# Interface mutations in a minibinder against an alphaproteobacterial aldehyde-activating protein

Target, an aldehyde-activating protein from Alphaproteobacteria (possibly one domain of it): MQDMKHGKLGGCRCGQVRFQAKPPVLLTMACHCKGCQRMTASAFSLSEMYAGANFELLSGNPVQGGMKASPVHYVCPECSSWVYTKVSSTIGDFINVRATMFDAPDQSPPFLETCTAEKLDWVEIGAPHAYEKFPPHEKFSGLIQEFMARST

Starting minibinder: NNLTEEQALERLIEVGKEYLGDTPGQEAQVREYYEDDAEFLREALAKGPEAAAEALEYAFIVSQ

A model of the two together, with the target as the first chain:
């Protein structure tokens, strides 16, 4: 049973970067884009989205990695683990945490797949929502509401 | 509007810079996401620049 007061703990491969993320998780996602494939050296990125205020860096000095872009990717400078991505937006700040950086990763499959047009053919995730690119912006709040309702 | 696909992409990039800020790599990110998506480009720009920028912003939020 996770301690809701203290959030879920995680960190990079070498242990220098440590963090906690407090519930609720807003969405869980798999992104199949080529950029995510390259950054993970894998088939897709797997992430849990939190409001920025729910994320706390506990130790380490992660640095910007990957591509310099509006979303800022943070990596451990020692072991190169991609730990989280910070998104600043007009509707708030969000932190997308790499799901496997948690000490006890959620065993549930992701709720949303993005960029399936670039998916490796052999990958089958079966998320209840999947998009060739991205969901239309007007569906964003509804997706969060649906996800959170099923998480209770 | 009768913009070519490349002209529409360049316009969307300008919209992103104006509304979301001109950060390094943002143009490359928009191109990576939309350079082959003529339907999105046409629809987003037809709704006006504020709506196009909002669509980009949500894509950035859910794509990482």
């Amino acid at each position: 049973m996770q301690d809701m007061k203290h959030g879920k703990l995680g960190g990079c491969r070498c242990g220098q970067v440590r963090f906690q993320a407090k519930p609720p998780v807003l969405l869980t996602m798999a992104c199949h884009c080529k950029g995510c494939q390259r950054m993970t050296a894998s088939a897709f990125s797997l992430s849990e989205m939190y409001a920025g205020a729910n994320f706390e860096l506990l130790s380490g000095n992660p640095v910007q990695g990957g591509m310099k872009a509006s979303p800022v990717h943070y990596v451990c400078p020692e072991c190169s683990s991609w730990v989280y991505t910070k998104v600043s937006s007009t509707i708030g700040d969000f932190i997308n945490v790499r799901a496997t950086m948690f000490d006890a990763p959620d065993q549930s499959p992701p709720f949303l797949e993005t960029c399936t047009a670039e998916k490796l053919d052999w990958v089958e995730i079966g998320a209840p929502h999947a998009y060739e690119k991205f969901p239309p912006h007007e569906k964003f709040s509804g997706l969060i509401q649906e996800f959170m309702a099923r998480s209770t | 509007n009768n913009l070519t696909e490349e002209q529409a992409l360049e316009r969307l990039i300008e919209v992103g810079k104006e509304y979301l800020g001109d950060t390094p790599g943002q143009e490359a990110q928009v191109r990576e996401y939309y350079e082959d998506d003529a339907e999105f480009l046409r629809e987003a720009l037809a709704k006006g620049p504020e709506a196009a920028a909002e669509a980009l912003e949500y894509a950035f939020i859910v794509s990482q």

The binder has 64 residues, so higher numbers belong to the target; lower-numbered target residues are labelled as such. The binder's fourth helix lies against a largely hydrophobic surface that includes Pro71, Val87, Ile91, Phe134, Pro135 and Phe140. Its second helix reaches Met67 to Ala69, Lys133 and Phe134, and its C-terminal tail meets Thr85 and Arg98.

All structures and binding outcomes here are predictions from a modelled interface, not measurements. Each variant is made from, and ranked against, the best design so far, called the template.

## Variant 1: glutamate 32 to tryptophan, valine 62 to alanine

Glu32, in the second helix, hydrogen-bonds to the backbone of target Gly35, while Val62, in the fourth, rests against Phe134, Pro135 and Phe140. The pair is predicted to destabilize the complex and is dropped. No reliable pose emerges, but alanine may underfill the hydrophobic patch, and tryptophan may fit poorly.

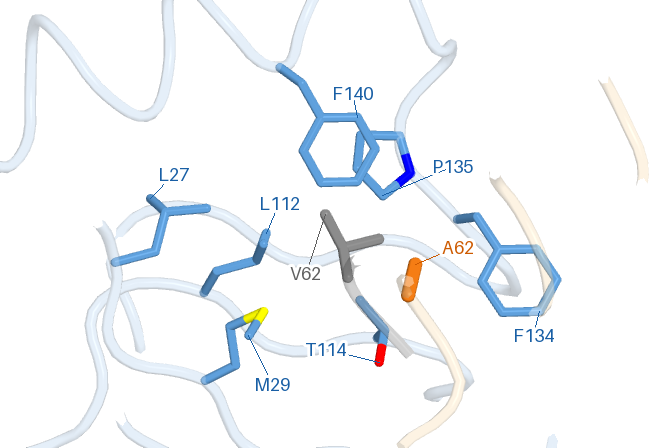
Valine 62 (gray) to alanine (orange), with target residues including Phe134, Pro135 and Phe140 in blue. Dashes in these pictures mark polar contacts in a single prediction; the discussion ignores those that don't recur across predictions.

## Variant 2: glycine 25 to aspartate, tyrosine 58 to phenylalanine

Gly25, in the second helix, shares a backbone hydrogen bond with Lys68. Tyr58, in the fourth, touches Ile91, His137 and Phe140. The prediction is essentially unchanged, and the template stays. Asp25 keeps the backbone bond and adds contact with Met67, while Phe58 lies along Pro135 to His137 and Phe140, suggesting that the hydroxyl is dispensable.

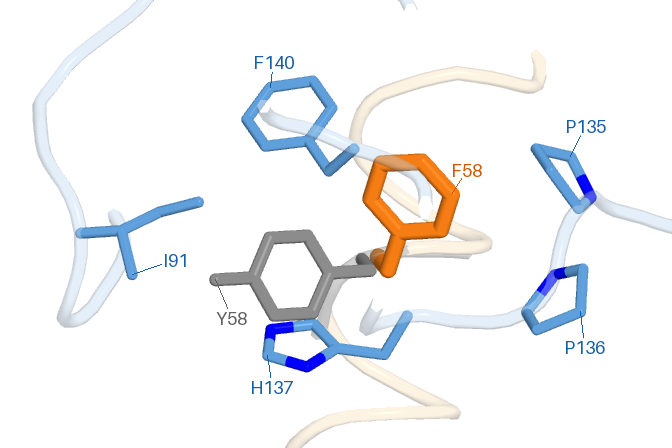
Tyrosine 58 to phenylalanine, beside Ile91, His137 and Phe140.

## Variant 3: aspartate 37 to asparagine, glutamate 54 to methionine

Loop residue Asp37 touches Lys133, and Glu54, in the fourth helix, touches His137. This variant comes out behind in the prediction and is set aside. Its pose is too uncertain to read, though removing negative charge near a lysine and a histidine could cost electrostatic attraction.

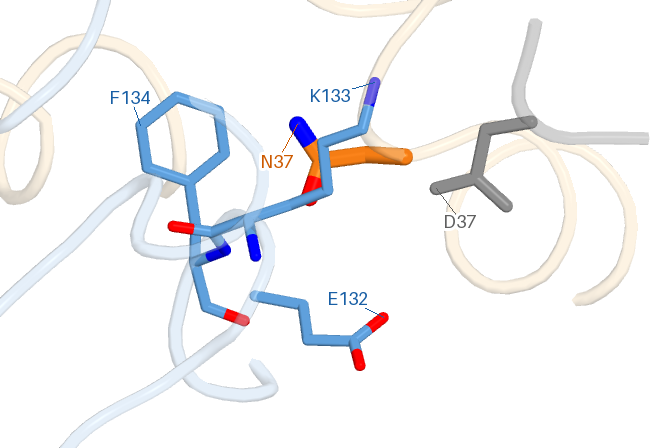
Aspartate 37 to asparagine, laid onto the template's pose near Glu132, Lys133 and Phe134.

## Variant 4: glutamate 57 to proline, valine 62 to arginine

In the fourth helix, Glu57 contacts Ser89 and hydrogen-bonds to Thr90, while Val62 occupies the hydrophobic patch. The mutations are predicted to destabilize the complex, so neither is kept. Without a dependable pose, the reasons are conjecture: proline tends to break helices, and arginine brings charge to a nonpolar surface.

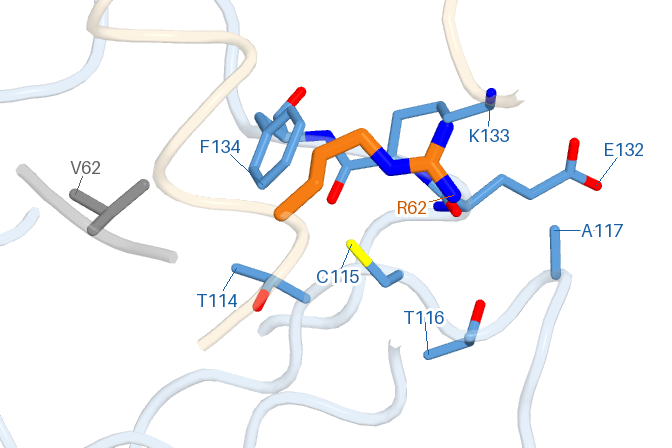
Valine 62 to arginine, laid onto the template's pose near Thr114, Cys115 and Phe134.

## Variant 5: aspartate 36 to isoleucine, alanine 59 to valine

Asp36, in the second helix, has no consistent target contact; Ala59, in the fourth, touches Phe134. The variant comes out far ahead in the prediction and becomes the template.

Ile36 now nestles against Cys115, Glu118, Lys133 and Phe134, whereas Val59 still meets only Phe134. Elsewhere, binder Thr23 and Gln29 gain hydrogen bonds to the target backbone, and Tyr33, Tyr34 and Glu54 lose contacts. The likeliest reason is that a hydrophobic side chain replaces a carboxylate near Phe134 and the acidic Glu118, although the two mutations are not separated.

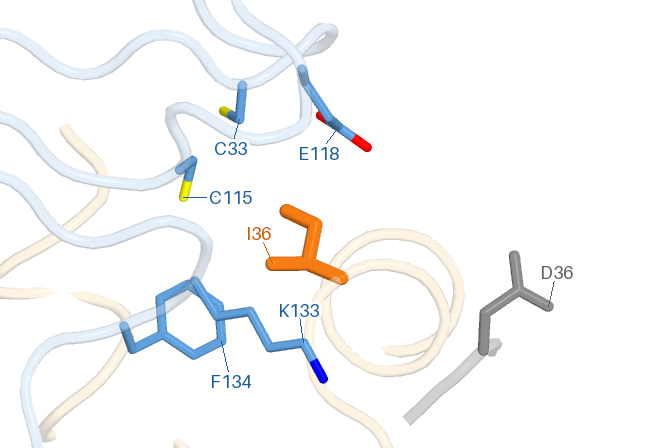
Aspartate 36 to isoleucine near Cys115, Glu118 and Phe134, with the old binder laid onto the new pose.

## Variant 6: glutamate 57 to glutamine, valine 59 to alanine

In this template, Glu57 touches Ser89 and Val59 touches Phe134. Together the mutations are predicted to stabilize the complex, and both are carried forward with Ile36.

Both positions keep their partners, so their own contacts do not explain the gain. Elsewhere, Asp37 hydrogen-bonds to the Phe134 backbone, binder Phe40 meets Phe134, and Gln64 replaces Ile61 in bonding to Asn96. The return to alanine suggests that Val59 is not needed for the earlier gain.

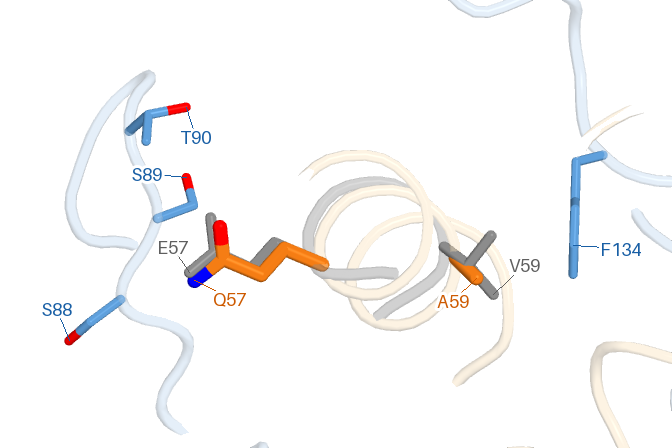
Glutamate 57 to glutamine and valine 59 to alanine, with Ser89, Thr90 and Phe134.

## Variant 7: tyrosine 58 to phenylalanine, phenylalanine 60 to methionine

Tyr58 now hydrogen-bonds to the backbone of Pro135 and Pro136 and lies against His137 and Phe140. Phe60, on the same helix, covers Ser70 and Pro71. The variant finishes about level and is not adopted. Phe58 loses the hydrogen bonds but keeps the ring contacts, and Met60 covers the same residues as before, so nonpolar packing seems sufficient at both positions.

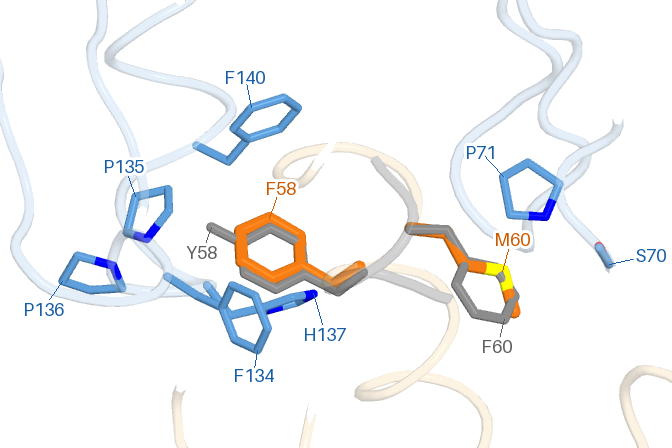
Tyrosine 58 to phenylalanine and phenylalanine 60 to methionine, with Pro71, His137 and Phe140.

## Variant 8: glutamine 29 to leucine, valine 62 to leucine

Gln29, in the second helix, hydrogen-bonds to the Ser70 backbone. Val62 sits in its patch and bonds through its backbone to Thr114. In the prediction, the variant comes out behind, leaving the template in place.

Leu29 only grazes the target, Leu62 loses Phe134, and Gln64 gives up side-chain bonds to Asn96 and Arg98. Either the missing polar anchor at 29 or a poorer fit at 62 could be responsible.

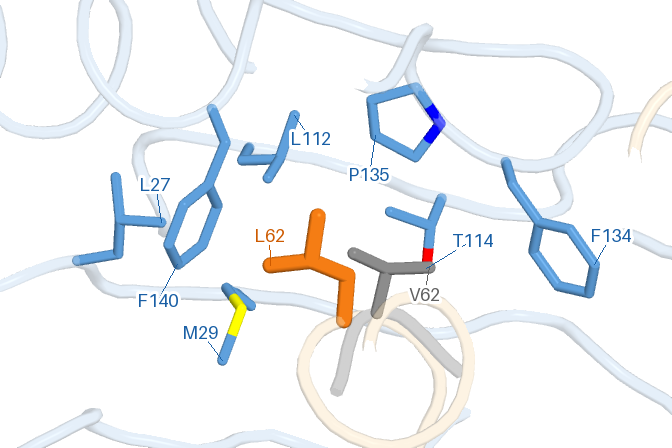
Valine 62 to leucine, among Thr114, Phe134, Pro135 and Phe140.

## Variant 9: glutamate 32 to threonine, glutamine 64 to tryptophan

Glu32 now only brushes the target. The terminal Gln64 hydrogen-bonds to Thr85, Asn96 and Arg98, and through its backbone to target Ser45 and Arg98. The pair is predicted to destabilize the complex greatly and is discarded.

Thr32 makes no lasting contact. Trp64 spreads over target Gly35, Cys36, Met39, His73, Trp82 and Thr85, but of its hydrogen bonds only the backbone one to Arg98 survives. The indole's bulk may displace the binder, since Ile36 and Asp37 also lose contacts.

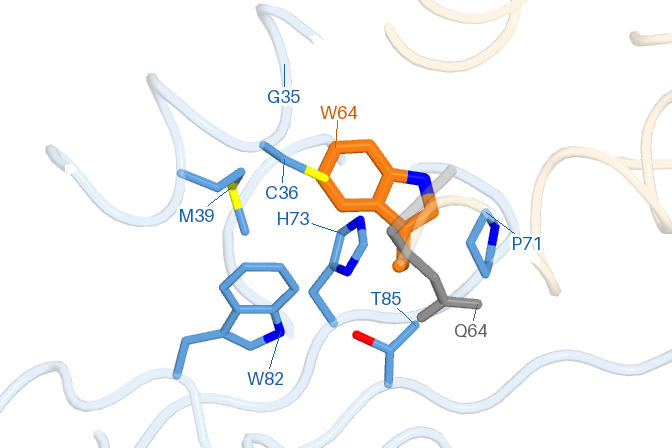
Glutamine 64 to tryptophan, near His73, Trp82 and Thr85.

## Variant 10: isoleucine 36 to valine, phenylalanine 60 to methionine

Ile36 contacts target Cys33, Cys115, Lys133 and Phe134, and Phe60 rests on Ser70 and Pro71. Predicted stability hardly moves, so the template is retained. Val36 loses only target Cys33, and Met60 additionally reaches Val87. Both apparently preserve enough hydrophobic contact.

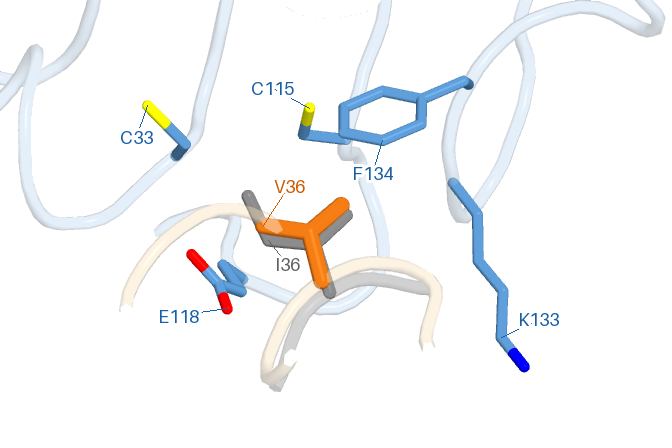
Isoleucine 36 to valine, beside target Cys33, Cys115 and Phe134.

## Variant 11: isoleucine 36 to glutamate, serine 63 to alanine

Ile36 lies against the two target cysteines, Lys133 and Phe134; Ser63, in the tail, also touches Phe134. This combination comes out far behind in the prediction and is not kept.

Ala63 still meets Phe134, but Glu36 loses both cysteines. Binder Glu32 ends up near the like-charged Glu118, and Thr23 and Gln29 lose their hydrogen bonds. A carboxylate at 36 is the probable liability, consistent with the gain when Asp36 is replaced.

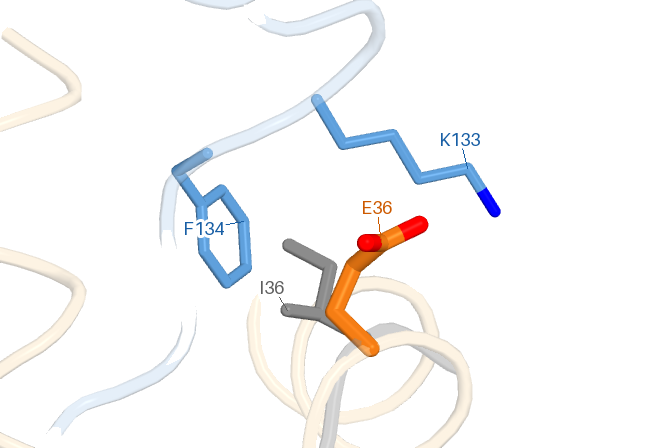
Isoleucine 36 to glutamate near Lys133 and Phe134, with the old binder laid onto the new pose.

## Variant 12: alanine 59 to phenylalanine, serine 63 to phenylalanine

Ala59 and Ser63 both present small side chains to Phe134. Their replacement is predicted to destabilize the complex severely, and the template stands.

Both rings touch Phe134, and Phe63 also reaches target Cys31, Cys115 and Lys133. Binder Tyr33, however, loses Phe134, and Asp37 trades its hydrogen bond there for a salt bridge with Lys133. The added bulk probably crowds a well-occupied region.

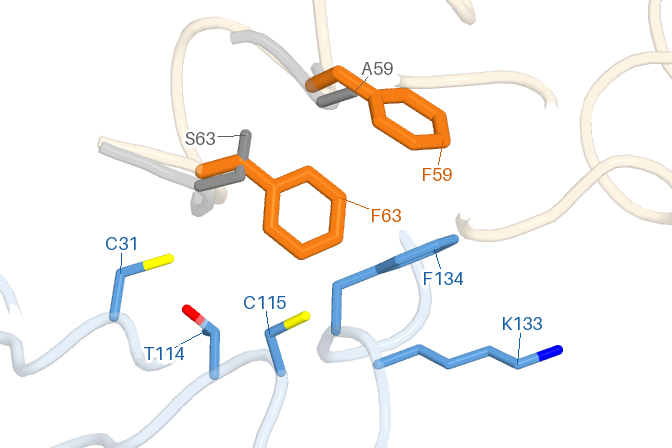
Serine 63 and alanine 59 to phenylalanine, around Cys115, Lys133 and Phe134.

## Variant 13: alanine 59 to valine, serine 63 to valine

The same two neighbours of Phe134 become valines. The prediction is a near tie, and neither mutation is adopted. Both valines touch Phe134, and Val63 adds target Cys31, Cys33 and Cys115, while Val62 loses Phe134. There seems to be room for modest growth, with gains and losses cancelling.

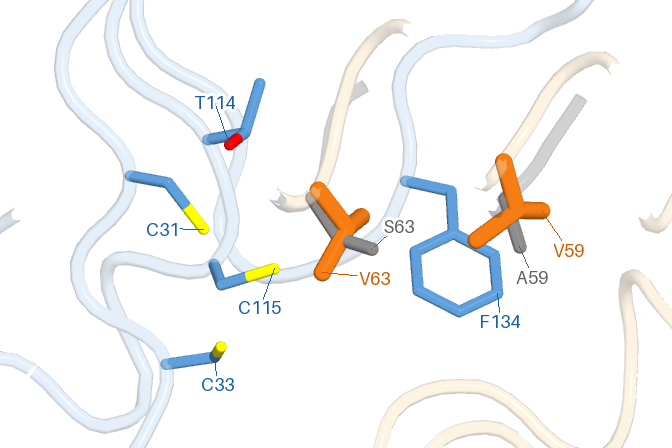
Serine 63 and alanine 59 to valine, with target Cys31, Cys115 and Phe134.

## Variant 14: tyrosine 58 to glutamine, phenylalanine 60 to glutamine

Tyr58 lies against Pro135, His137 and Phe140, and Phe60 against Ser70 and Pro71. The double glutamine comes out behind in the prediction and is dropped. Gln58 hydrogen-bonds to His137 and the Pro135 backbone, and Gln60 to Ser70, but these bonds apparently fail to repay the lost nonpolar surface.

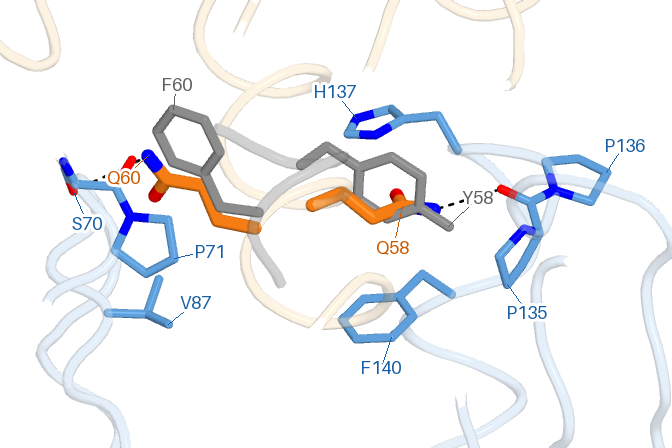
Tyrosine 58 and phenylalanine 60 to glutamine, with Ser70, Pro135 and His137.

## Variant 15: serine 63 to alanine, glutamine 64 to leucine

Ser63 touches Phe134, and the Gln64 side chain bonds to Thr85, Asn96 and Arg98. Little changes in the prediction, and the template remains.

Ala63 makes only glancing contact, while Leu64 still lies against Thr85 and Asn96 and keeps the backbone bond to target Ser45. The glutamine's side-chain bonds thus look dispensable, pointing to bulk as tryptophan's likelier problem. Tolerance of Ala63 also supports Glu36 as the liability in variant 11.

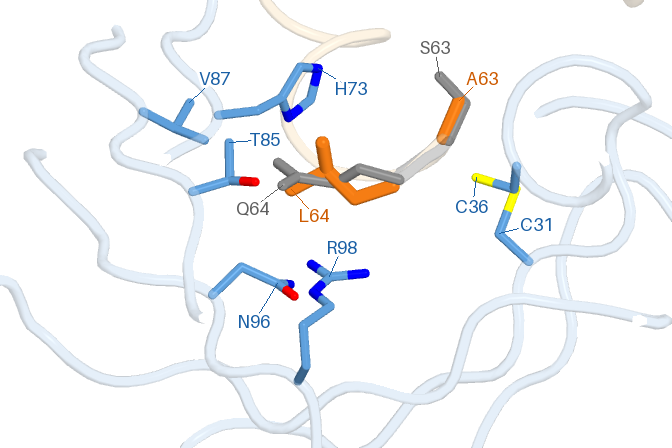
Glutamine 64 to leucine and serine 63 to alanine, with Thr85, Asn96 and Arg98.

## Variant 16: tyrosine 58 to asparagine, phenylalanine 60 to arginine

The template's rings cover Pro135, His137 and Phe140 from position 58, and Ser70 and Pro71 from position 60. These mutations are predicted to destabilize the complex markedly and are not retained. Asn58 leaves Pro135 and Phe140 to bond with Thr90, and Arg60 keeps only Pro71. Polar groups again seem poor substitutes for hydrophobic cover, though each position's share is unresolved.

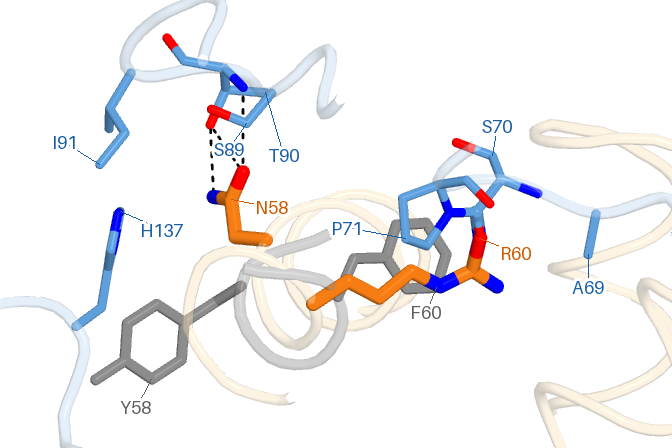
Tyrosine 58 to asparagine and phenylalanine 60 to arginine, with Pro71, Thr90 and His137.

## The final design and what the target favors

The best design is variant 6, which differs from the start by aspartate 36 to isoleucine and glutamate 57 to glutamine. It comes out far ahead of the start in the prediction, with a confidently modelled interface.

Final sequence: NNLTEEQALERLIEVGKEYLGDTPGQEAQVREYYEIDAEFLREALAKGPEAAAEALQYAFIVSQ

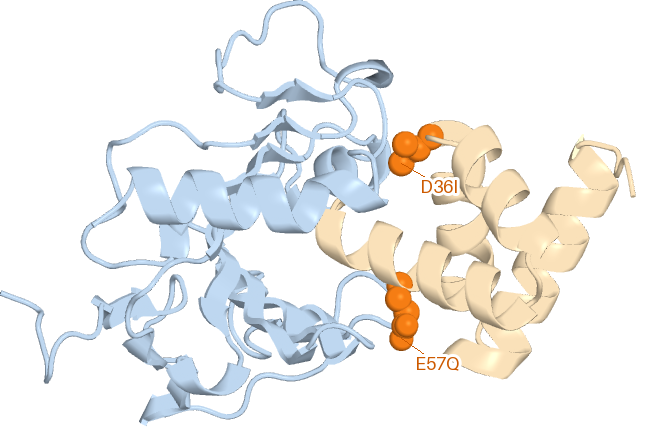
The final complex, with the target pale blue, the binder pale orange and the changed side chains, Ile36 and Gln57, as orange spheres.

Because the mutations come in pairs, preferences at single positions are inferences. The predictions favor a closely fitted hydrophobic interface around Phe134: isoleucine or valine at binder position 36, valine at 62, and small to modest side chains at 59 and 63. They also favor an aromatic ring at 58 against Pro135 and Phe140, and phenylalanine or methionine at 60 over Pro71. Ile61, never varied, extends this surface to Val87 and Ile91. Around it, glutamine suits 29 and 57, and glutamine or leucine suits 64.

The predictions argue against a carboxylate at 36, proline at 57, polar replacements for both rings at 58 and 60, and removing the acids at 37 and 54 together. Variants with alanine, leucine or arginine at 62 all fall behind, as do those with large aromatics at 59 and 63 or at 64, even where those rings reach more of the target.